# Swaps in a minibinder against a Nitrincola ArsR/SmtB regulator

The binder covers a surface made of a target helix, its flanking residues and a neighbouring pair of strands, where basic and polar side chains mix with exposed nonpolar ones. The target is a metalloregulator of the ArsR/SmtB transcription factor family, from Nitrincola.

Target sequence: MDAVVFFKCLSDSTRLRIINLLQQRGELCVCELMTALQESQPKVSRHLAQLRNCGLLKDQRRGQWVYYRINPALPAWTADVLNASCQGESQQLASDQQNLLNQQSTDPCGQPDTL

Starting binder, 93 residues: MNRILTKPEQEDFLMAMEDLLIPLFKENGVDQEEAFDDYDKHMEEVLKQPGLTPSTMNKAFAELLFKLKRKFGLDEELVLEVKEEMEEVIKNN

Predicted starting complex, target first:
């Protein structure tokens, strides 16, 4: 992957937050990302599509849900950059992850706080 | 084709809409961040409705297109081409 393409794709606050969340969590669905970011589904889906189109994300359908993960085919140097990004953005990342922990739902994609 | 859409299917339609809107905004020299704010607000309200079908999603997209056309002065022929392309996405789903 061209490094300029990689950094251009990450030059947005929402996309950077998504990538950092996925680096820490492995896989998330759109509803989990909406909860973590406290953003609307159209906005989150738009940034996910941009990240997929530039080659940073992969999506996989499992049952009724689409899961997103960092593209495992990315060059090894990108892993070091993403780890540094998580460390440099640690306050925002911790806040975003706390939003997921505060949400008590057995089905976060498509259902509100269901116990 | 007028089945109730699952959450992944709703996401597929949102991504298809965005794929059509990006070149439309670029061709018309529109500030994409401002235009997508309007898209986000419009579609957020649409997605709150229960029982969404491909037909209701298509109708919602057509309403959005004409709102964006009026606000940003988009070229009418390009708007109609995007509307027809979305109708093809609906038929091929």
């Amino acid at each position: 992957m061209d490094a300029v393409v990689f950094f251009k794709c990450l030059s947005d606050s929402t996309r950077l937050r998504i990538i950092n969340l996925l680096q820490q969590r492995g896989e998330l669905c759109v509803c989990e990302l909406m909860t973590a970011l406290q953003e609307s589904q159209p906005k989150v889906s738009r940034h996910l599509a941009q990240l997929r189109n530039c080659g940073l994300l992969k999506d996989q359908r499992r049952g009724q849900w689409v899961y997103y993960r960092i593209n495992p085919a990315l060059p090894a140097w990108t892993a070091d950059v993403l780890n540094a990004s998580c460390q440099g953005e640690s306050q925002q990342l911790a806040s975003d992850q706390q939003n997921l922990l505060n949400q008590q739902s057995t089905d976060p994609c498509g259902q509100p706080d269901t116990l | 084709m007028n089945r109730i859409l699952t959450k992944p299917e709703q996401e597929d339609f949102l991504m298809a809409m965005e794929d059509l809107l990006i070149p439309l905004f670029k061709e018309n020299g529109v500030d994409q961040e401002e235009a997508f704010d309007d898209y986000d607000k419009h579609m957020e309200e649409v997605l709150k409705q229960p029982g969404l079908t491909p037909s209701t999603m298509n109708k919602a997209f057509a309403e959005l297109l004409f709102k964006l056309k009026r606000k940003f002065g988009l070229d009418e022929e390009l708007v109609l081409e995007v509307k027809e392309e979305m109708e093809e996405v609906i038929k091929n789903n």

All structures and binding effects here are computed rather than measured, and they may be mistaken. Each trial is compared with the parent sequence, meaning the best design up to that point.

## Trial 1: E11K

What E11K does, in the prediction, is sharply reduce binding. In the binder's first helix, Glu11 rests against target Val30 and hydrogen-bonds to target Tyr68. With lysine, the binder has no reliable placement. Lysine cannot accept that hydrogen bond, and its positive charge may suit this basic surface poorly.

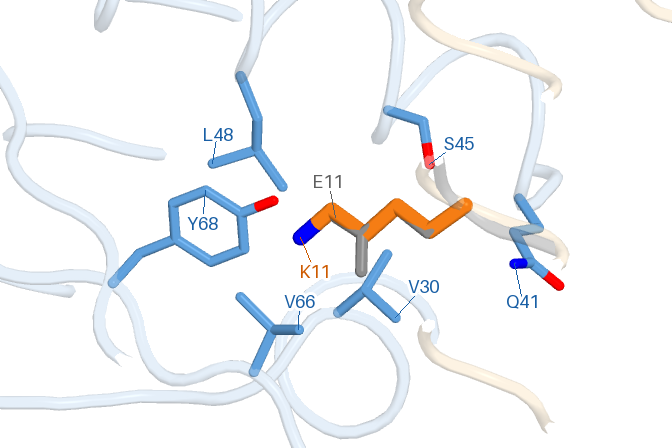
E11K laid onto the parent's pose, with the old side chain gray, the new one orange and target residues, including Val30 and Tyr68, blue. Dashes in these pictures mark polar contacts in a single prediction; some don't hold up in repeat predictions, and the text doesn't count them.

## Trial 2: P8A and E11S

According to the prediction, the P8A/E11S variant binds worse than the parent sequence. Binder Pro8, in the first helix, lies against target Gln64, Trp65 and Val66. Alanine trades Val66 for target Arg61 and adds a backbone hydrogen bond to Gln64. Binder Ser11 only grazes target Gln41 and Ser45, giving up Val30 and Tyr68. Serine may be too short, though either swap could be responsible.

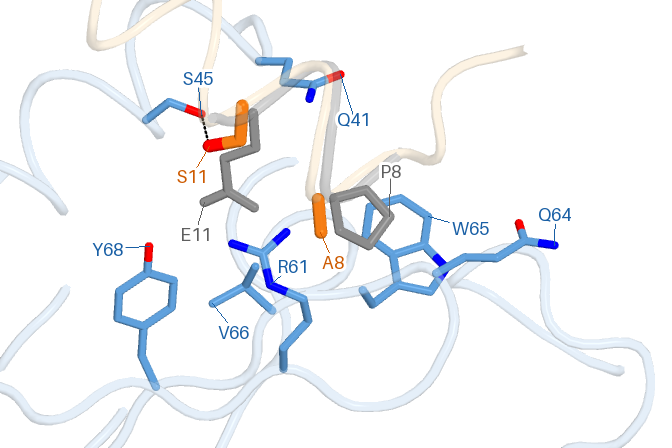
P8A and E11S with target Gln41, Ser45, Gln64, Trp65 and Tyr68.

## Trial 3: M15D and D40K

On this prediction, M15D with D40K would make binding much weaker. Binder Met15, in the first helix, covers target Ser45, Ala49 and Tyr68, while Asp40 in the second forms a salt bridge with target Arg46. The variant has no dependable pose. Partly burying a carboxylate and placing lysine beside arginine could each be costly.

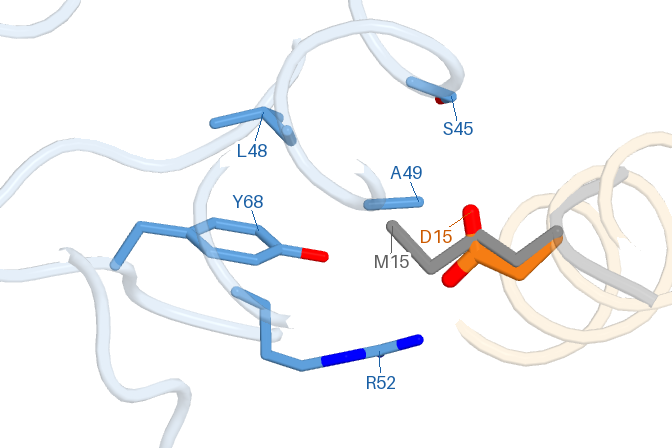
M15D laid onto the parent's pose, near target Ser45, Ala49 and Tyr68.

## Trial 4: P8F and Y39P

The model suggests that P8F with Y39P leaves affinity far lower than before. In the parent sequence, Pro8 meets the target around Trp65, and Tyr39 leans on target Pro42. The new contacts are uncertain. Phenylalanine may be too bulky, or proline may distort the binder's second helix.

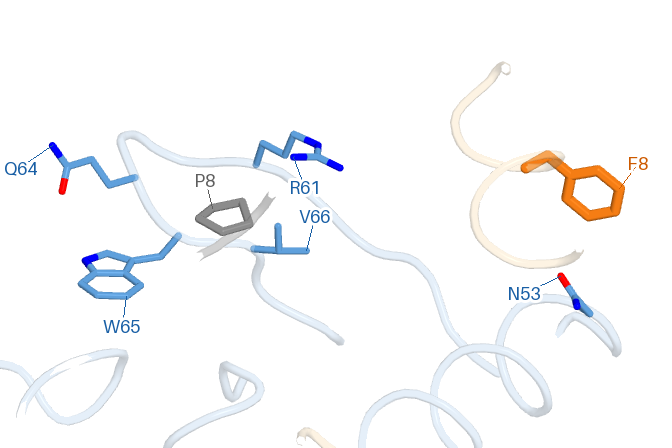
P8F laid onto the parent's pose, beside target Gln64, Trp65 and Val66.

## Trial 5: L14R and F36V

Summary for L14R with F36V: a large predicted setback. Leu14 in the binder's first helix touches target Gln41, and Phe36 in the second lies along target Arg46. The variant cannot be placed with confidence. Added positive charge and lost aromatic cover for the arginine are both plausible causes.

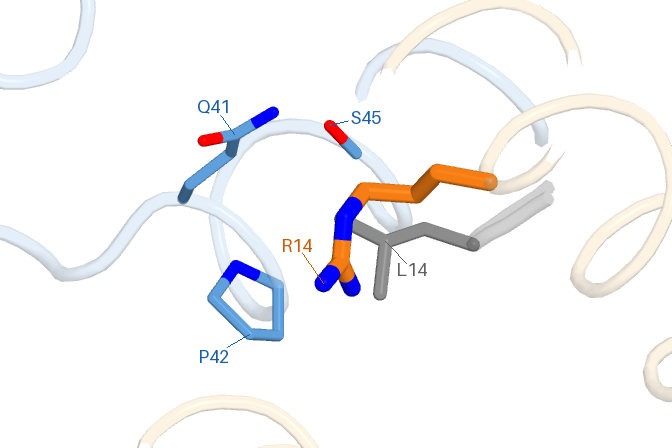
L14R with target Gln41, Pro42 and Ser45.

## Trial 6: E11M and E44L

Per the model, E11M with E44L probably impairs recognition of the target severely. Methionine cannot reproduce binder Glu11's strong hydrogen bond to target Tyr68. Leucine replaces Glu44, which reaches from the binder's second helix to target Ser40 and Pro42. No trustworthy pose emerges, so the loss of either carboxylate could matter.

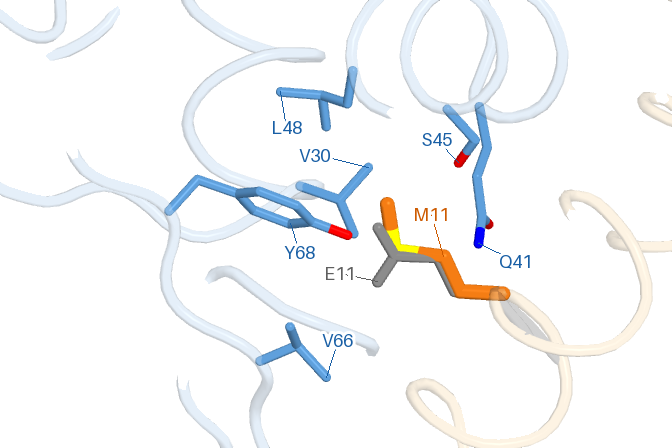
E11M laid onto the parent's pose, among target Val30, Gln41, Ser45 and Tyr68.

## Trial 7: P8S

What P8S does, basically, is leave predicted binding about as it was. Binder Ser8 exchanges proline's packing for a hydrogen bond to target Arg61 and a backbone bond with target Gln64. Binder Thr6 also reaches Gln64, while binder Met15 and Glu18 lose contacts on the target helix. Gains and losses appear to cancel, and the parent sequence keeps proline.

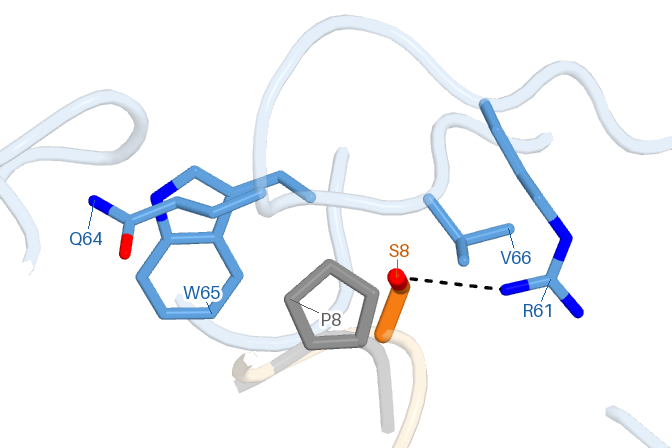
P8S with target Arg61, Gln64, Trp65 and Val66.

## Trial 8: M15Q

According to the prediction, the M15Q variant binds better than the parent sequence. Where methionine lies against target Ser45, Ala49 and Tyr68, binder Gln15 hydrogen-bonds to target Arg52. A neutral amide of similar length may suit this partly polar site, even though binder Leu14 loses target Gln41 and binder Glu18 loses its bond to the target Arg46 backbone. M15Q is carried forward.

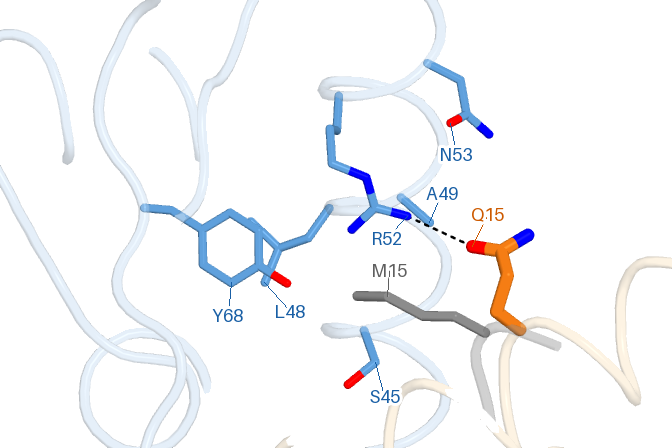
M15Q with target Ser45, Ala49, Arg52 and Tyr68.

## Trial 9: D12Q and L14S

On this prediction, D12Q with L14S would make binding far weaker. Asp12, in the binder's first helix, forms a salt bridge with target Arg61, whereas binder Leu14 now only brushes target Pro42 and Ser45. The variant finds no convincing pose. Losing the charge pair is a likely cause, but this trial does not isolate it.

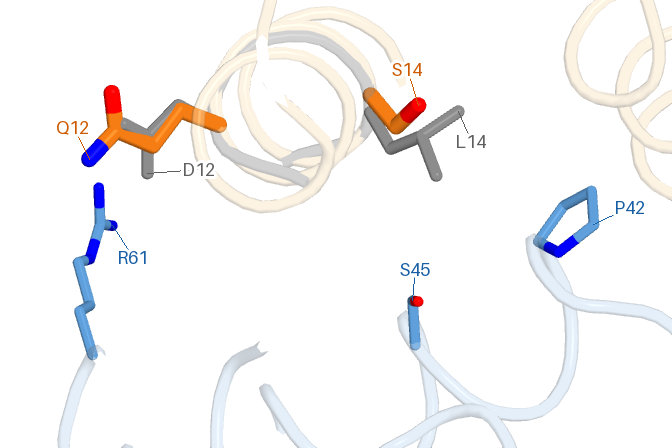
D12Q and L14S laid onto the parent's pose, with target Pro42, Ser45 and Arg61.

## Trial 10: E44M

The model suggests that E44M leaves affinity lower than before. Binder Met44 keeps glutamate's contact with target Ser40 but loses Pro42, and binder Leu14 regains target Gln41. The site beside the serine hydroxyl may prefer a polar or acidic partner.

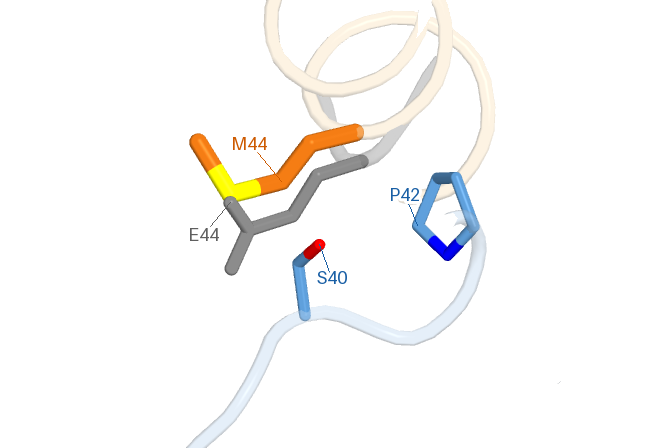
E44M with target Ser40 and Pro42.

## Trial 11: L14M

Summary for L14M: a predicted setback. Binder Leu14 skims target Pro42 and Ser45, while methionine settles against Pro42. The contacts do not explain the loss.

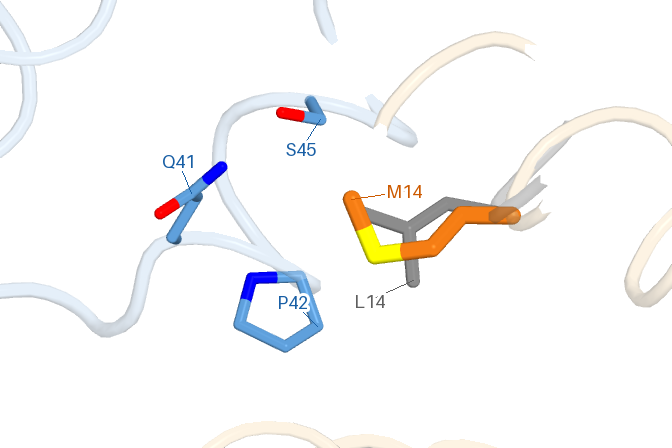
L14M with target Gln41, Pro42 and Ser45.

## Trial 12: D12E

Per the model, D12E probably enhances recognition of the target greatly. Both acids form a salt bridge with target Arg61, so the differences lie elsewhere. Binder Glu11 gains hydrogen bonds to target Gln41 and Ser45, and binder Leu14 meets Gln41, while binder Pro8 loses target Arg61 and Val66. The extra methylene may let the first helix sit more favorably without breaking the bridge. D12E joins M15Q in the parent sequence.

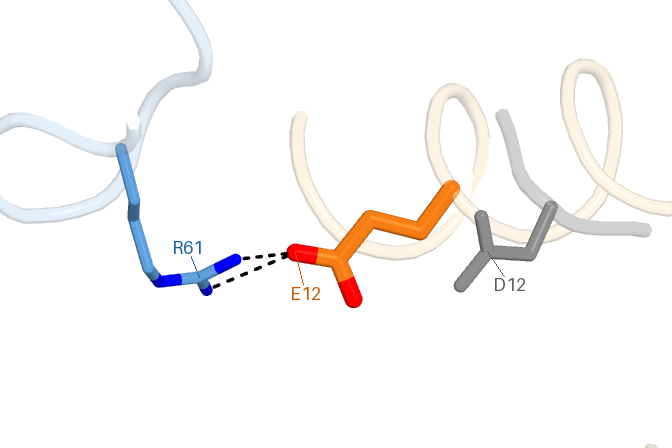
D12E with target Arg61.

## Trial 13: D19S and E44V

What D19S and E44V do together is greatly reduce predicted binding. Asp19, in the binder's first helix, pairs with target Arg52 and hydrogen-bonds to target Asn53, but serine holds no lasting contact. Binder Val44 still touches target Pro42 but lacks glutamate's hydrogen bond to target Ser40. Binder Glu11 and Gln15 also lose hydrogen bonds. New packing by binder Pro8 and Gln15 apparently cannot offset these polar losses, and neither swap can be blamed alone.

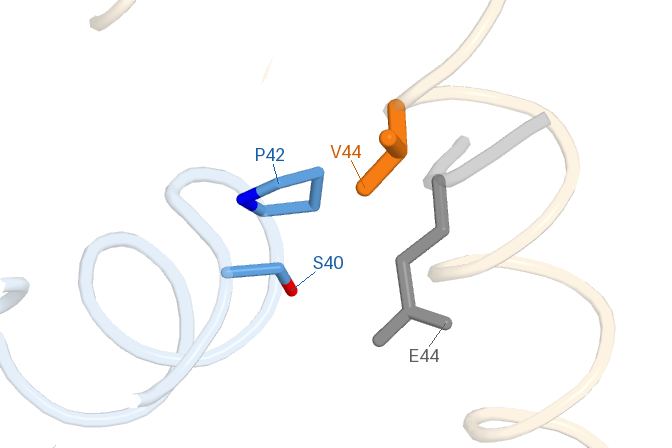
E44V with target Ser40 and Pro42.

## Trial 14: M43E

According to the prediction, the M43E variant binds far worse than the parent sequence. Met43, in the binder's second helix, sits against target Pro42, and with glutamate the binder's placement becomes unreliable. A carboxylate there would probably shed water without finding a partner in the nonpolar ring.

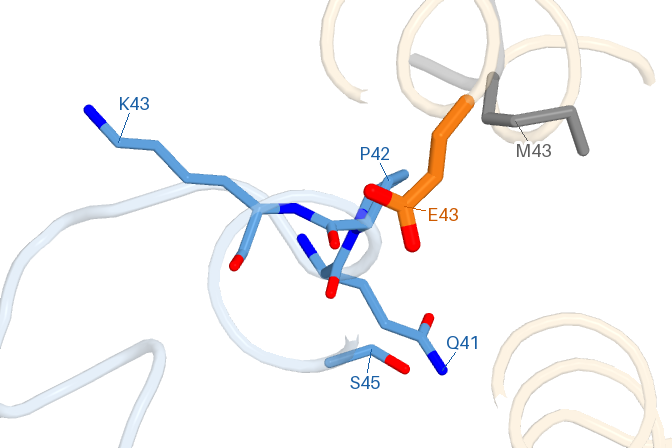
M43E laid onto the parent's pose, near target Gln41, Pro42 and Lys43.

## Trial 15: Q15E

On this prediction, Q15E would make binding much weaker. In the current parent sequence, Gln15 hydrogen-bonds to target Ser45 (side chain and backbone), Arg52 and Tyr68. Glutamate instead touches target Ala49 and forms a salt bridge with Arg52, while binder Leu14 and Glu18 lose Ser45. The amide's ability to donate as well as accept hydrogen bonds seems worth more here than a charge pair.

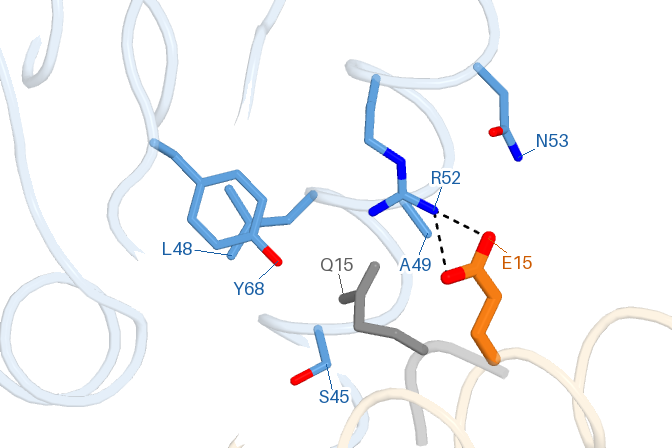
Q15E with target Ser45, Ala49, Arg52 and Tyr68.

## Trial 16: P8S

The model suggests that P8S, on the current parent sequence, leaves affinity far lower than before. Binder Ser8 keeps proline's contact with target Trp65 but loses Gln64, and the hydrogen bonds it makes in trial 7 are absent. Binder Glu11 loses its bond to target Gln41, and binder Glu18 and Ile22 leave target Ala49. With Glu12 and Gln15 in place, the binder's first helix may depend more on proline for its seating.

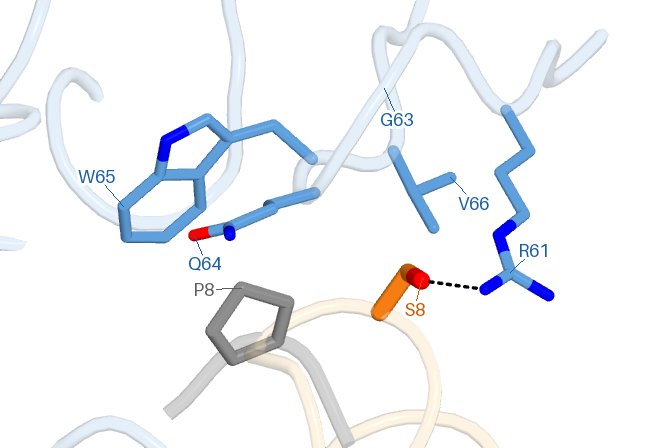
P8S with target Arg61, Gly63, Gln64, Trp65 and Val66.

## Trial 17: E33Y

Summary for E33Y: a roughly neutral change in predicted binding. Glu33, in the binder's second helix, forms salt bridges with target Arg15 and Arg46 and a hydrogen bond with target Gln50, but it also lies near the target's Asp12. Tyrosine makes no persistent contact. Relief from charge repulsion may balance the lost attractions. The parent sequence keeps Glu33.

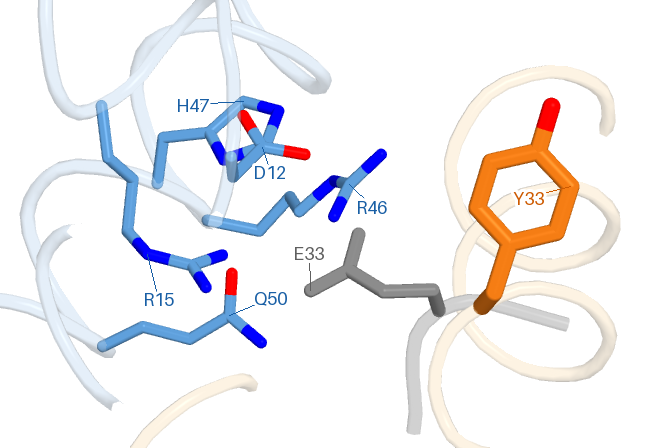
E33Y with target Asp12, Arg15, Arg46 and Gln50.

## Trial 18: L14Y and E18N

Per the model, L14Y with E18N probably enhances recognition of the target. Binder Tyr14 adds target Pro42 to leucine's contacts with Gln41 and Ser45. Binder Asn18, a helical turn along, stays against target Arg46 and Ala49 without glutamate's hydrogen bonds. Binder Gln15 trades its bonds to target Ser45 and Arg52 for target Asp59. New hydrogen bonds also link the binder Lys7 backbone to target Gln41 and binder Lys26 to target Asn53. The broad ring may cover the target helix better, but the gain belongs to the pair, and both swaps are carried forward.

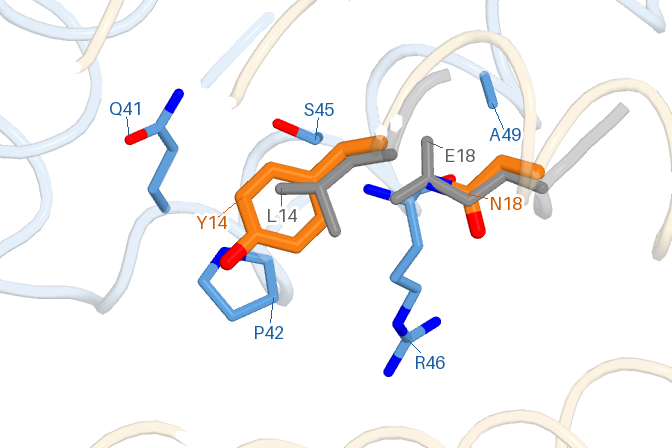
L14Y and E18N with target Gln41, Pro42, Ser45, Arg46 and Ala49.

## Trial 19: Y14R and D40S

What Y14R with D40S does, in the model, is reduce binding. Binder Arg14 touches the same target residues as tyrosine. Binder Ser40 lies against target Pro42 and Lys43 but lacks aspartate's salt bridge to target Arg46. Binder Glu11 loses its bond to target Tyr68, and binder Gln15 shifts from target Asp59 back to Ser45 and Arg52. Both swaps make the binder more positive against a basic surface, which may explain the decline. Neither is kept.

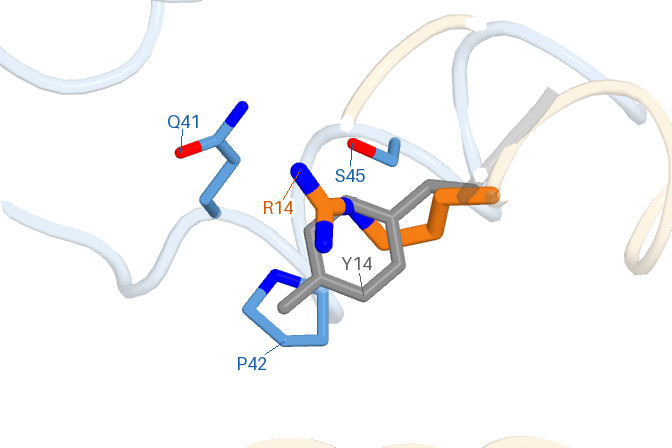
Y14R with target Gln41, Pro42 and Ser45.

## The best design

The design from trial 18 is the best overall. It carries D12E, L14Y, M15Q and E18N, and it is predicted to bind far better than the start.

Final sequence: MNRILTKPEQEEFYQAMNDLLIPLFKENGVDQEEAFDDYDKHMEEVLKQPGLTPSTMNKAFAELLFKLKRKFGLDEELVLEVKEEMEEVIKNN

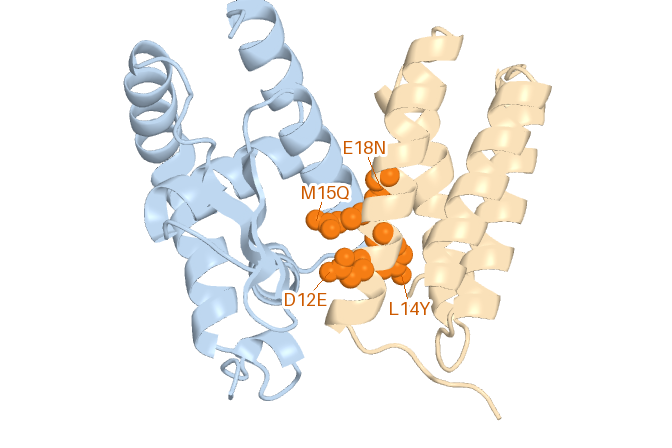
The final complex, with the target pale blue, the binder pale orange and the side chains changed from the start as orange spheres.

## What the target wants from a binder

Along the binder's first helix, the predictions favor polar side chains with enough reach. Glu11 bonds to target Gln41, Ser45 and Tyr68, glutamate does better than aspartate at position 12 opposite target Arg61, and neutral glutamine is preferred at 15, near target Asp59 and Tyr68. In that setting they also favor binder Pro8 against target Gln64 and Trp65, and the binder pair Tyr14 and Asn18 over the target helix.

On the binder's second helix, they favor nonpolar Met43 against target Pro42 and glutamate at 44. Binder Asp19 and Asp40, facing target Arg52 and Arg46, and the binder aromatics Phe36 and Tyr39 look worth keeping, although the evidence comes only from paired swaps. Binder position 33 tolerates tyrosine despite losing its salt bridges.

The predictions argue against replacing interface acids with lysine, putting a carboxylate at binder position 15 or 43, or making position 44 hydrophobic. They also warn against assuming that a swap tolerated in one sequence, such as P8S, stays harmless once its neighbours change.